Substitutions in a nanobody designed against a Methanocella rhodanese domain

The target is a rhodanese domain-containing protein from Methanocella: MATEQIKFISMQHLKRVMEGSEPYRLVDVRGKEDYDKEHIKGAMSLPLDDLDRAKSLFKPDELIIVYCDSFVCSASSSAAKMLAGMGFHNVRDYKGGVREWKMGGLPTESS

The starting nanobody, numbered sequentially along its chain, is: EVQLVESGGGLVQPGGSLRLSCAASGFTGKYVESSWVRQAPGKGLEWIGRIDSDGDTLYNPSLESLVTISRDNSKNTLYLQMNSLRAEDTATYYCARLEEVEDDDDDVYTMYWGQGTTVTVSS

Folding the sequences together gives this model.
Amino acid sequence: MATEQIKFISMQHLKRVMEGSEPYRLVDVRGKEDYDKEHIKGAMSLPLDDLDRAKSLFKPDELIIVYCDSFVCSASSSAAKMLAGMGFHNVRDYKGGVREWKMGGLPTESS
Amino acid sequence: EVQLVESGGGLVQPGGSLRLSCAASGFTGKYVESSWVRQAPGKGLEWIGRIDSDGDTLYNPSLESLVTISRDNSKNTLYLQMNSLRAEDTATYYCARLEEVEDDDDDVYTMYWGQGTTVTVSS
């Protein structure tokens, strides 16, 4: 059994964050084409391959929530580890991704 | 020491049914949700569905008519009922469990995985 060292966030908790007043960064780490087709409402596109750009986009203490396609996509966990290694202190991995979000009837957008 | 142990796998004929179990032990955190995931030989992981602490389920739409996830809280055991099995359902089936850690700051969750149980659908 493998235990992940990454901090996670559930769908229900992400809903609470988005409904609250505290600032956050919701980051879609899938490819831009997938983001453009459909992404979680309010998410920005920052593909895993371009993640170094986070240093110019975010401050170290911001709440950053990463996600990818679904529970089985590894890119969000990789992104969370990379961001932590860059000095971002408050990173969460939303493993359910856009697929769980949609299946839960929650809002998405397209670009 | 926490453990997730899947069981109930084996050889089944096409069209048959099978019930998988995932027994949890040693957990001290607050239960959040559990998922079933599978991996067919030579393929990537495929999410099957999940059940949360309120008993609400969500399923992969391609599998929704064939599977049912349930949980027995008194036995701390997760179940996957599969029906009308086909050769393409041959896979290793894993459970995963998300918990909130009691002594951490709010919003910290840990994910645990079982070792898997193998289902073979053979004609």
């Amino acid at each position: 059994m493998a235990t992940e060292q990454i901090k996670f966030i559930s769908m229900q908790h992400l809903k609470r964050v988005m409904e609250g007043s505290e600032p956050y960064r919701l980051v879609d780490v899938r490819g831009k084409e997938d983001y453009d087709k459909e992404h979680i409402k309010g998410a920005m596109s920052l593909p895993l391959d371009d993640l170094d750009r986070a240093k110019s986009l975010f401050k170290p203490d911001e709440l950053i929530i990463v996600y990818c396609d679904s529970f089985v996509c590894s890119a969000s966990s990789s992104a969370a580890k990379m961001l932590a290694g860059m000095g971002f202190h408050n990173v969460r991995d939303y493993k359910g991704g856009v697929r769980e979000w949609k299946m839960g009837g929650l809002p998405t957008e397209s670009s | 020491e926490v453990q997730l142990v899947e069981s109930g796998g084996g050889l089944v004929q096409p069209g048959g049914s099978l019930r998988l179990s995932c027994a949890a032990s040693g957990f001290t955190g607050k239960y959040v949700e559990s998922s079933w995931v599978r991996q067919a030989p030579g393929k990537g992981l495929e999410w099957i569905g999940r059940i949360d602490s309120d008993g609400d389920t969500l399923y992969n739409p391609s599998l929704e008519s064939l599977v049912t996830i349930s949980r027995d809280n008194s036995k701390n055991t997760l179940y996957l009922q599969m029906n009308s099995l086909r050769a393409e359902d041959t896979a290793t089936y894993y459970c995963a469990r998300l918990e909130e850690v009691e002594d951490d700051d709010d919003d910290v969750y840990t994910m645990y995985w079982g070792q898997g149980t193998t289902v073979t659908v053979s004609s």

All structures and binding outcomes here come from computation, not measurement.

Problem: Following R to E at position 50 in the binder's CDR2, how does the mutant compare with the starting design?

Solution: It is predicted to bind worse. Binder R50 forms a salt bridge with target E100, whereas the mutant cannot be placed reliably. Reversing the charge probably turns attraction into repulsion. The starting design remains the template, the best design so far, on which each mutant is built.

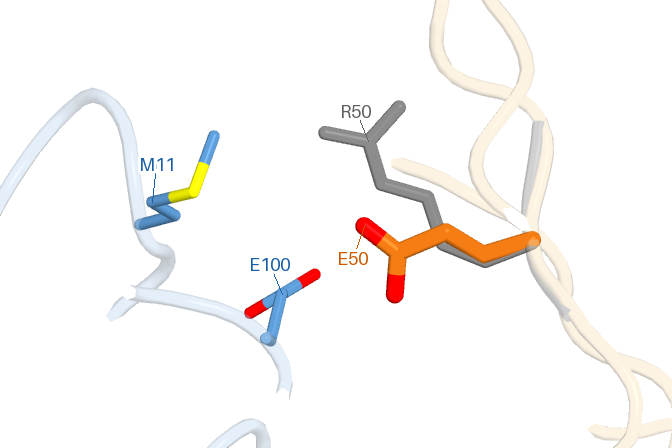
R to E at position 50, overlaid on the template's pose near target M11 and E100, with the old side chain gray, the new orange and target residues blue. In every panel, a dashed line is a polar contact in that particular model; the text counts only contacts that most of the models share.

Problem: Is E to D at position 102 in CDR3 an upgrade?

Solution: No, more of a predicted sidegrade. Neither residue keeps steady contact with the target, and the charge is conserved. The template stays.

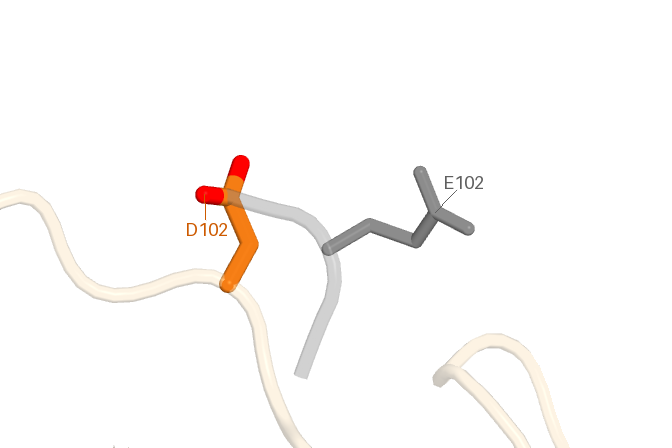
E to D at position 102, with no target residue nearby.

Problem: Is binding enhanced by combining E to D at position 33, T to E at position 110 and M to I at position 111?

Solution: Yes, predicted binding is enhanced, and this becomes the template. In CDR1, residue 33 still puts a negative charge near target E100. In CDR3, residue 110 still grazes target F8, and I111 replaces methionine against target F8, F71 and K95. Binder W47 gains contact with target R99, while binder L98 loses target F8. The stiffer isoleucine may suit that aromatic patch, but no substitution can be credited individually.

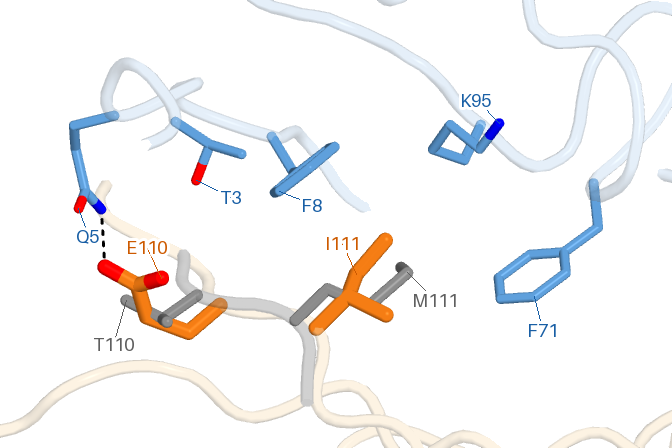
M to I at position 111 and T to E at position 110, near target Q5, F8, F71 and K95.

Problem: Does combining D to M at position 33, E to D at position 110 and I to D at position 111 strengthen, weaken or preserve binding?

Solution: It weakens it greatly, by this estimate, so the template stands. No dependable binding arrangement emerges. Putting a charge where I111 meets target F8 and F71 is a plausible cause, though the other substitutions may contribute.

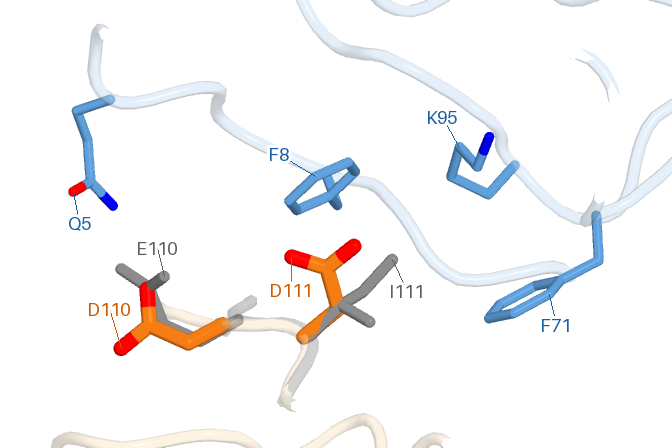
I to D at position 111 and E to D at position 110, overlaid on the template's pose near target F8, F71 and K95.

Problem: Following Y to D at position 109, E to T at position 110 and I to K at position 111, how does the mutant compare?

Solution: It is predicted to bind far worse than the template and is dropped. Binder Y109 lies along target F8, I9, S10 and H13, hydrogen-bonding to H13, but the mutant's placement is uncertain. New charges on both residues that press against target F8 may be costly, although the three effects cannot be separated.

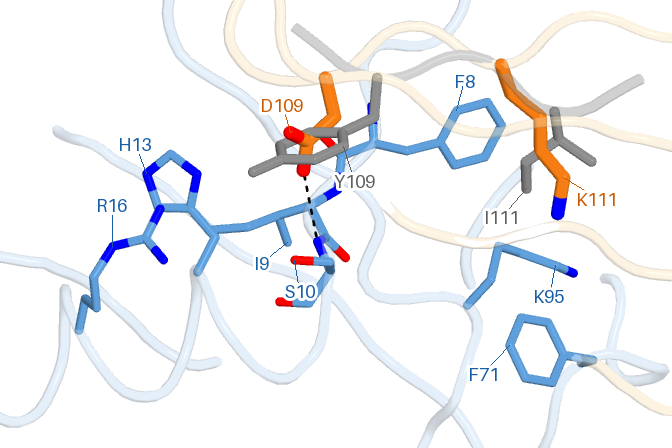
Y to D at position 109 and I to K at position 111, near target F8, H13, F71 and K95.

Problem: Is E to G at position 110 an upgrade?

Solution: No, it is computed to be a sidegrade, and E110 stays. Both residues only brush target F8, suggesting that the glutamate side chain adds little.

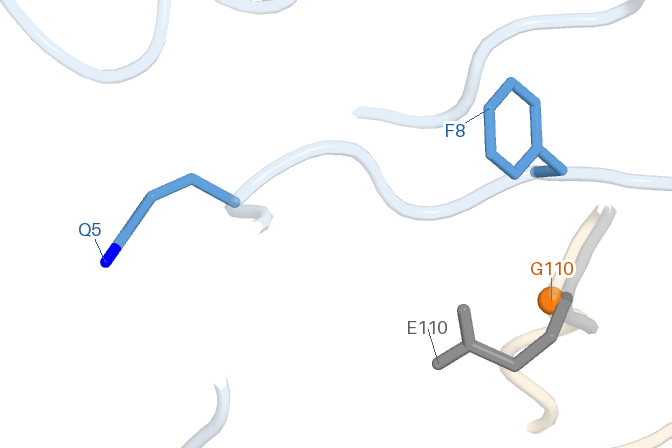
E to G at position 110, near target Q5 and F8.

Problem: Is binding enhanced by V to S at position 108 in CDR3?

Solution: Yes, modelled binding is enhanced, and S108 joins the template. Neither residue touches the target consistently, so contacts do not explain the gain. A polar side chain may simply suit this acidic loop better.

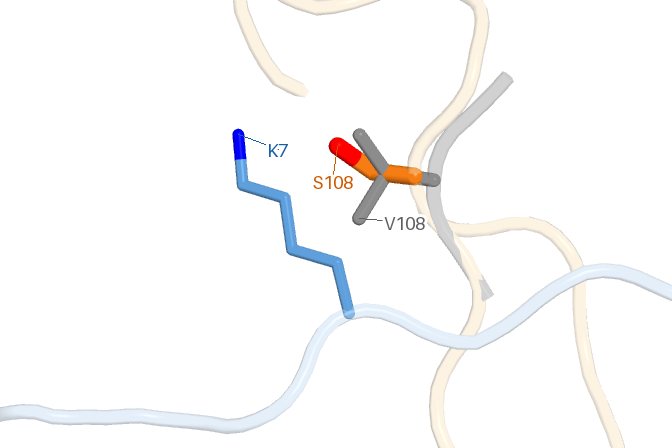
V to S at position 108, near target K7.

Problem: Does V to I at position 32 in CDR1 strengthen, weaken or preserve binding?

Solution: It weakens it, by this estimate, and V32 stays. Both residues just skim target S10, but binder S35 loses contact with target F71. The extra bulk may nudge nearby packing out of place.

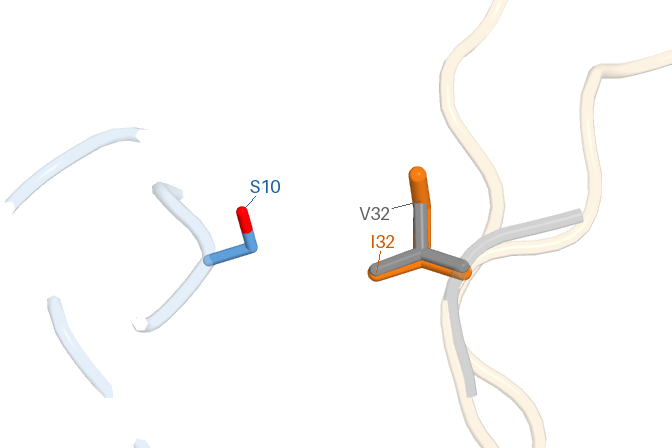
V to I at position 32, near target S10.

Problem: Following E to D at position 99 in CDR3, how does the mutant compare with the template?

Solution: It is predicted to bind comparably and is not kept. Neither residue holds a target contact. A salt bridge appears between binder D106 and target K7, without evident benefit.

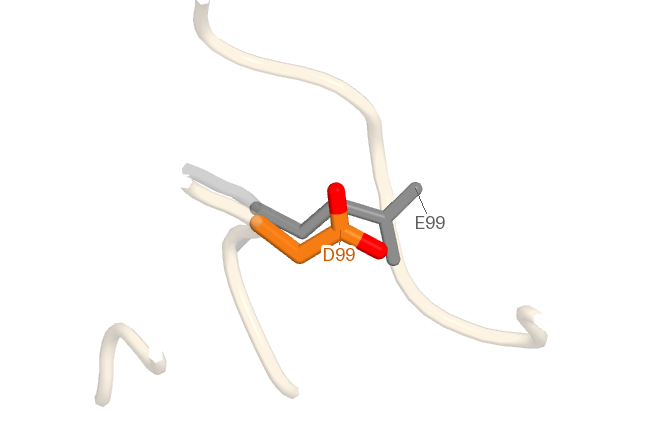
E to D at position 99, with no target residue nearby.

Problem: Is L to Y at position 58 in CDR2 an upgrade?

Solution: No, a large predicted downgrade. Binder L58 rests against target M103 and G104, while the mutant finds no convincing fit. The longer, rigid tyrosine may be too large against this helix, so leucine stays.

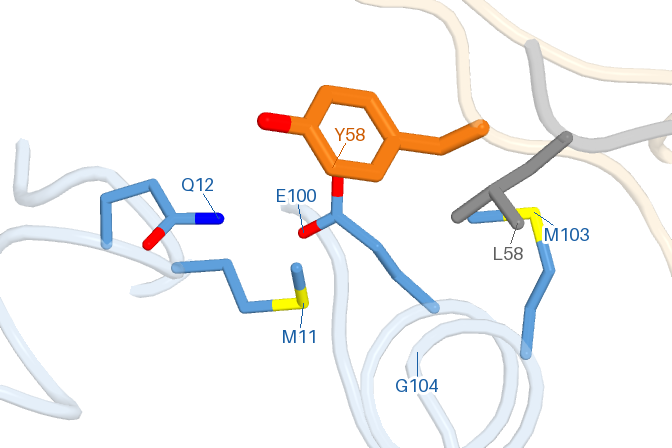
L to Y at position 58, near target M11, E100, M103 and G104.

Problem: Is binding enhanced by V to Y at position 101 in CDR3?

Solution: No, predicted binding is essentially unaltered. Neither valine nor the larger ring finds a steady partner on the target, and the template is unchanged.

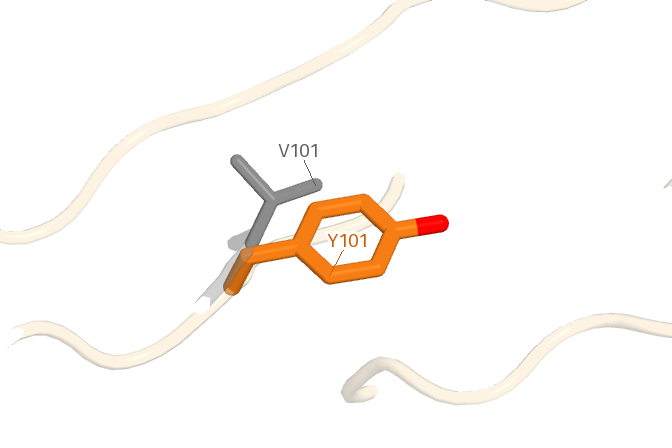
V to Y at position 101, with no target residue nearby.

Problem: Does Y to S at position 109 strengthen, weaken or preserve binding?

Solution: It strengthens it, by this estimate, giving a new template. Serine gives up tyrosine's contacts with target I9 and H13, but still touches target F8 and forms a backbone-to-backbone hydrogen bond with it. Binder D106 gains a salt bridge to target R92, and binder S108 settles against target K7 and R92. The smaller side chain may let the loop lie closer to the target.

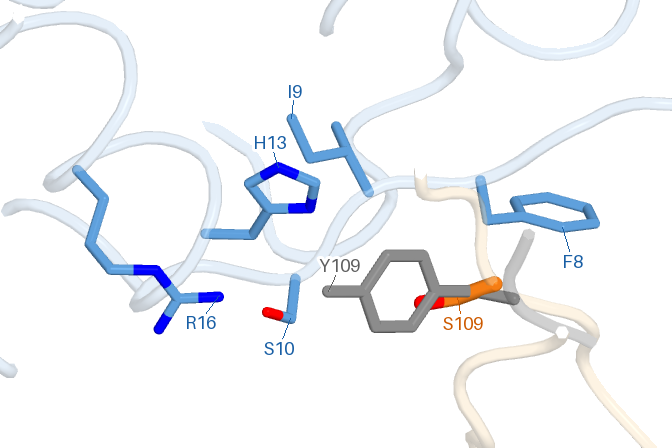
Y to S at position 109, near target F8, I9, S10 and H13.

Problem: Following V to Y at position 101 on this new template, how does binding compare?

Solution: It is again predicted to be comparable. Even with S109, neither residue engages the target steadily, and V101 stays.

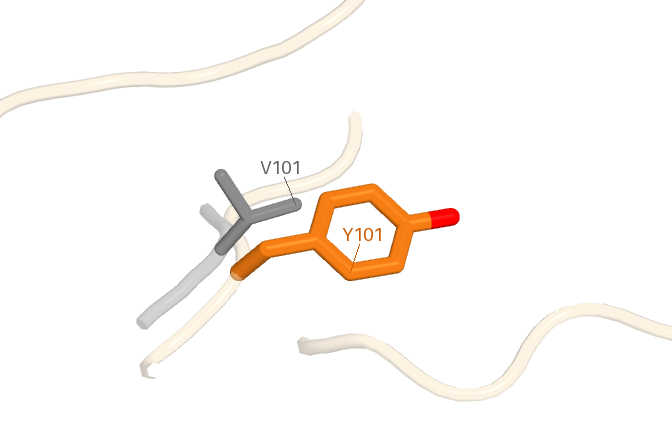
V to Y at position 101, with no target residue in view.

Problem: Is S to T at position 108 an upgrade?

Solution: No, a predicted sidegrade, so S108 remains. Both small hydroxyl-bearing residues sit against target K7 and R92. The binder's own E100 gains packing and a hydrogen bond with target H13, to no clear advantage.

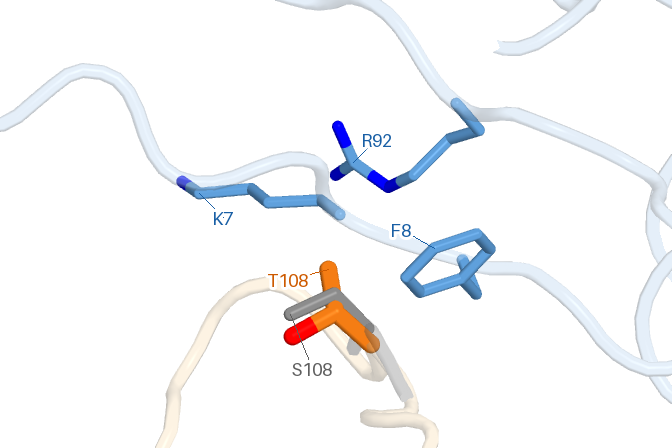
S to T at position 108, near target K7, F8 and R92.

Problem: Is binding enhanced by D to E at position 103 in CDR3?

Solution: No, computed binding is essentially unaltered, and the template stays. Neither acid makes lasting target contact. Binder E100 again reaches target H13 without an apparent gain.

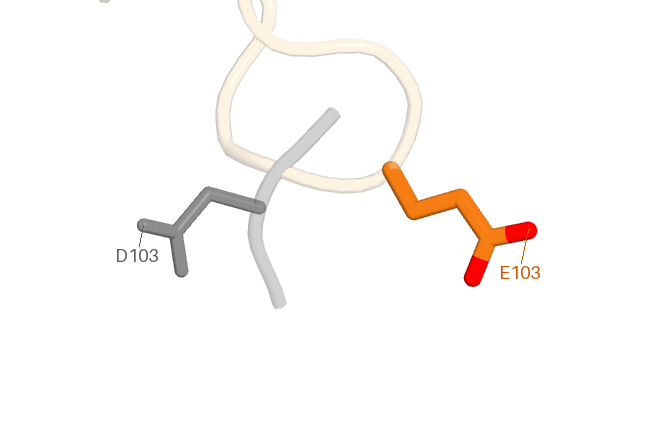
D to E at position 103, with the template overlaid on the mutant's pose and no target residue nearby.

Problem: Does S to M at position 35 in CDR1 strengthen, weaken or preserve binding?

Solution: It weakens it sharply, by this estimate, and serine stays. Both residues touch target F71, but binder A96 loses its contact with that ring. Methionine probably crowds the space the ring occupies.

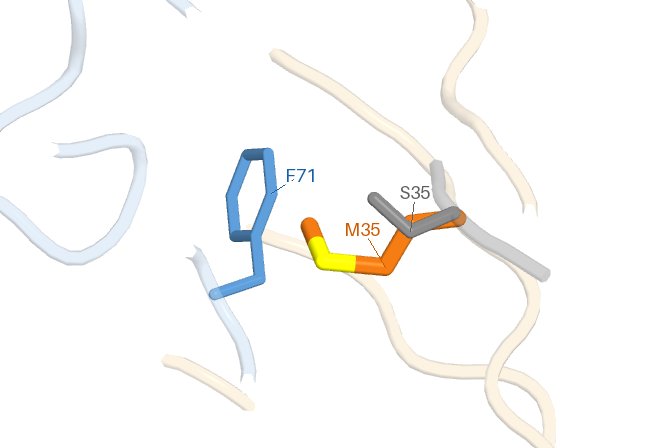
S to M at position 35, beside target F71.

Problem: Following E to Y at position 110, how does the mutant compare with the template?

Solution: It is predicted to bind better and becomes the template. Glutamate only grazes target Q5, I6 and F8, whereas tyrosine lies against target Q5, I6 and K7. Binder L98 regains target F8, while binder S108 loses target R92. The broad ring likely offers this target loop a surface that neither glutamate nor glycine provides.

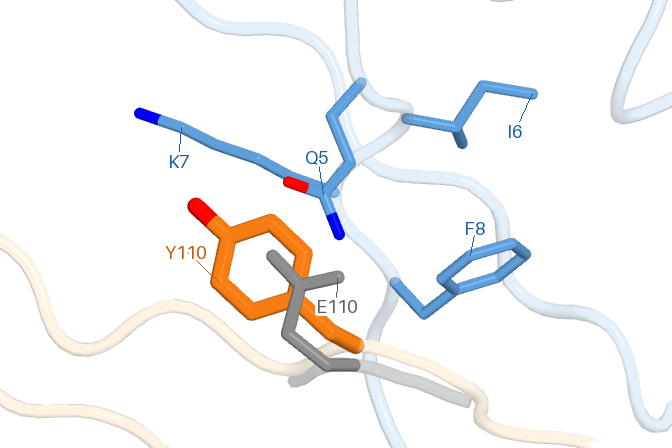
E to Y at position 110, near target Q5, I6, K7 and F8.

Problem: Is S to Y at position 109 an upgrade with Y110 in place?

Solution: No, a large predicted downgrade, so S109 stays. Tyrosine keeps the packing and backbone hydrogen bond with target F8, adds target I9, S10 and H13, and hydrogen-bonds to that histidine. However, binder L98 loses target F8, and binder Y110 loses target Q5 and I6. The large residue seems to gain contacts at its neighbours' expense.

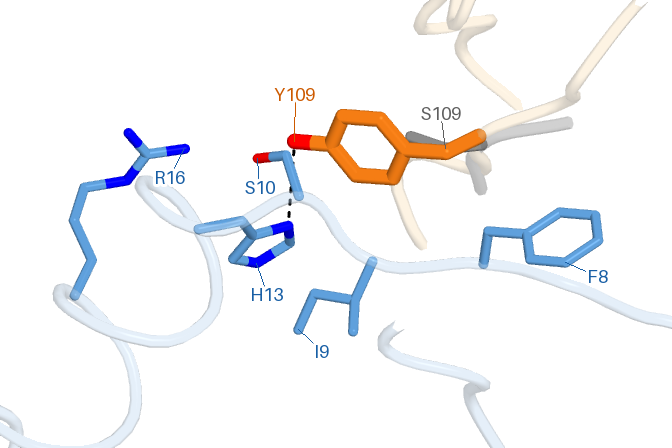
S to Y at position 109, near target F8, I9, S10 and H13.

The best design carries D33, S108, S109, Y110 and I111. It has a confidently modelled interface and is predicted to bind far better than the start: EVQLVESGGGLVQPGGSLRLSCAASGFTGKYVDSSWVRQAPGKGLEWIGRIDSDGDTLYNPSLESLVTISRDNSKNTLYLQMNSLRAEDTATYYCARLEEVEDDDDDSSYIYWGQGTTVTVSS

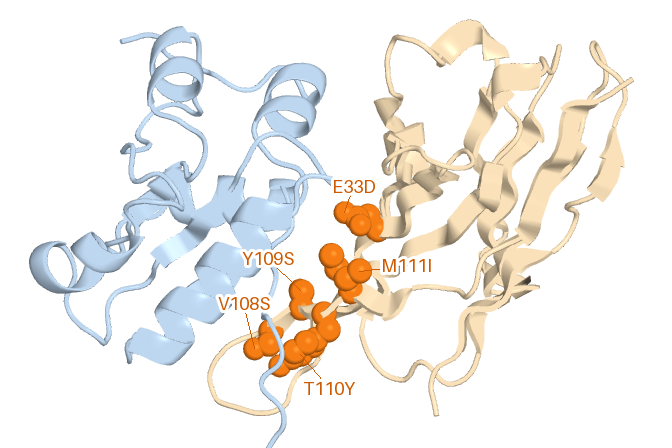
The final complex, with the target pale blue, the binder pale orange and side chains that differ from the start as orange spheres.

The predictions favor a binder that fits closely around target F71 and F8. Binder S35, V37, W47, A96, I111 and W113 surround F71, while binder L98, S109 and I111 meet F8. Positions 35 and 109 do best with a small serine, and the favored designs keep position 111 hydrophobic, though it is never varied alone. Alongside them, the predictions prefer a small polar residue at 108 and tyrosine at 110, against target Q5 to K7.

They also favor keeping arginine at 50 opposite target E100 and leucine at 58 against target M103. Binder D104 and D106 pair with target K7 and R92, though their contribution is untested, and the substitutions tried at binder positions 99 and 101 to 103 matter little. The changes to avoid, by these predictions, are extra bulk at 32, 35, 58 or 109, a negative charge at 50, and probably any charge at 111.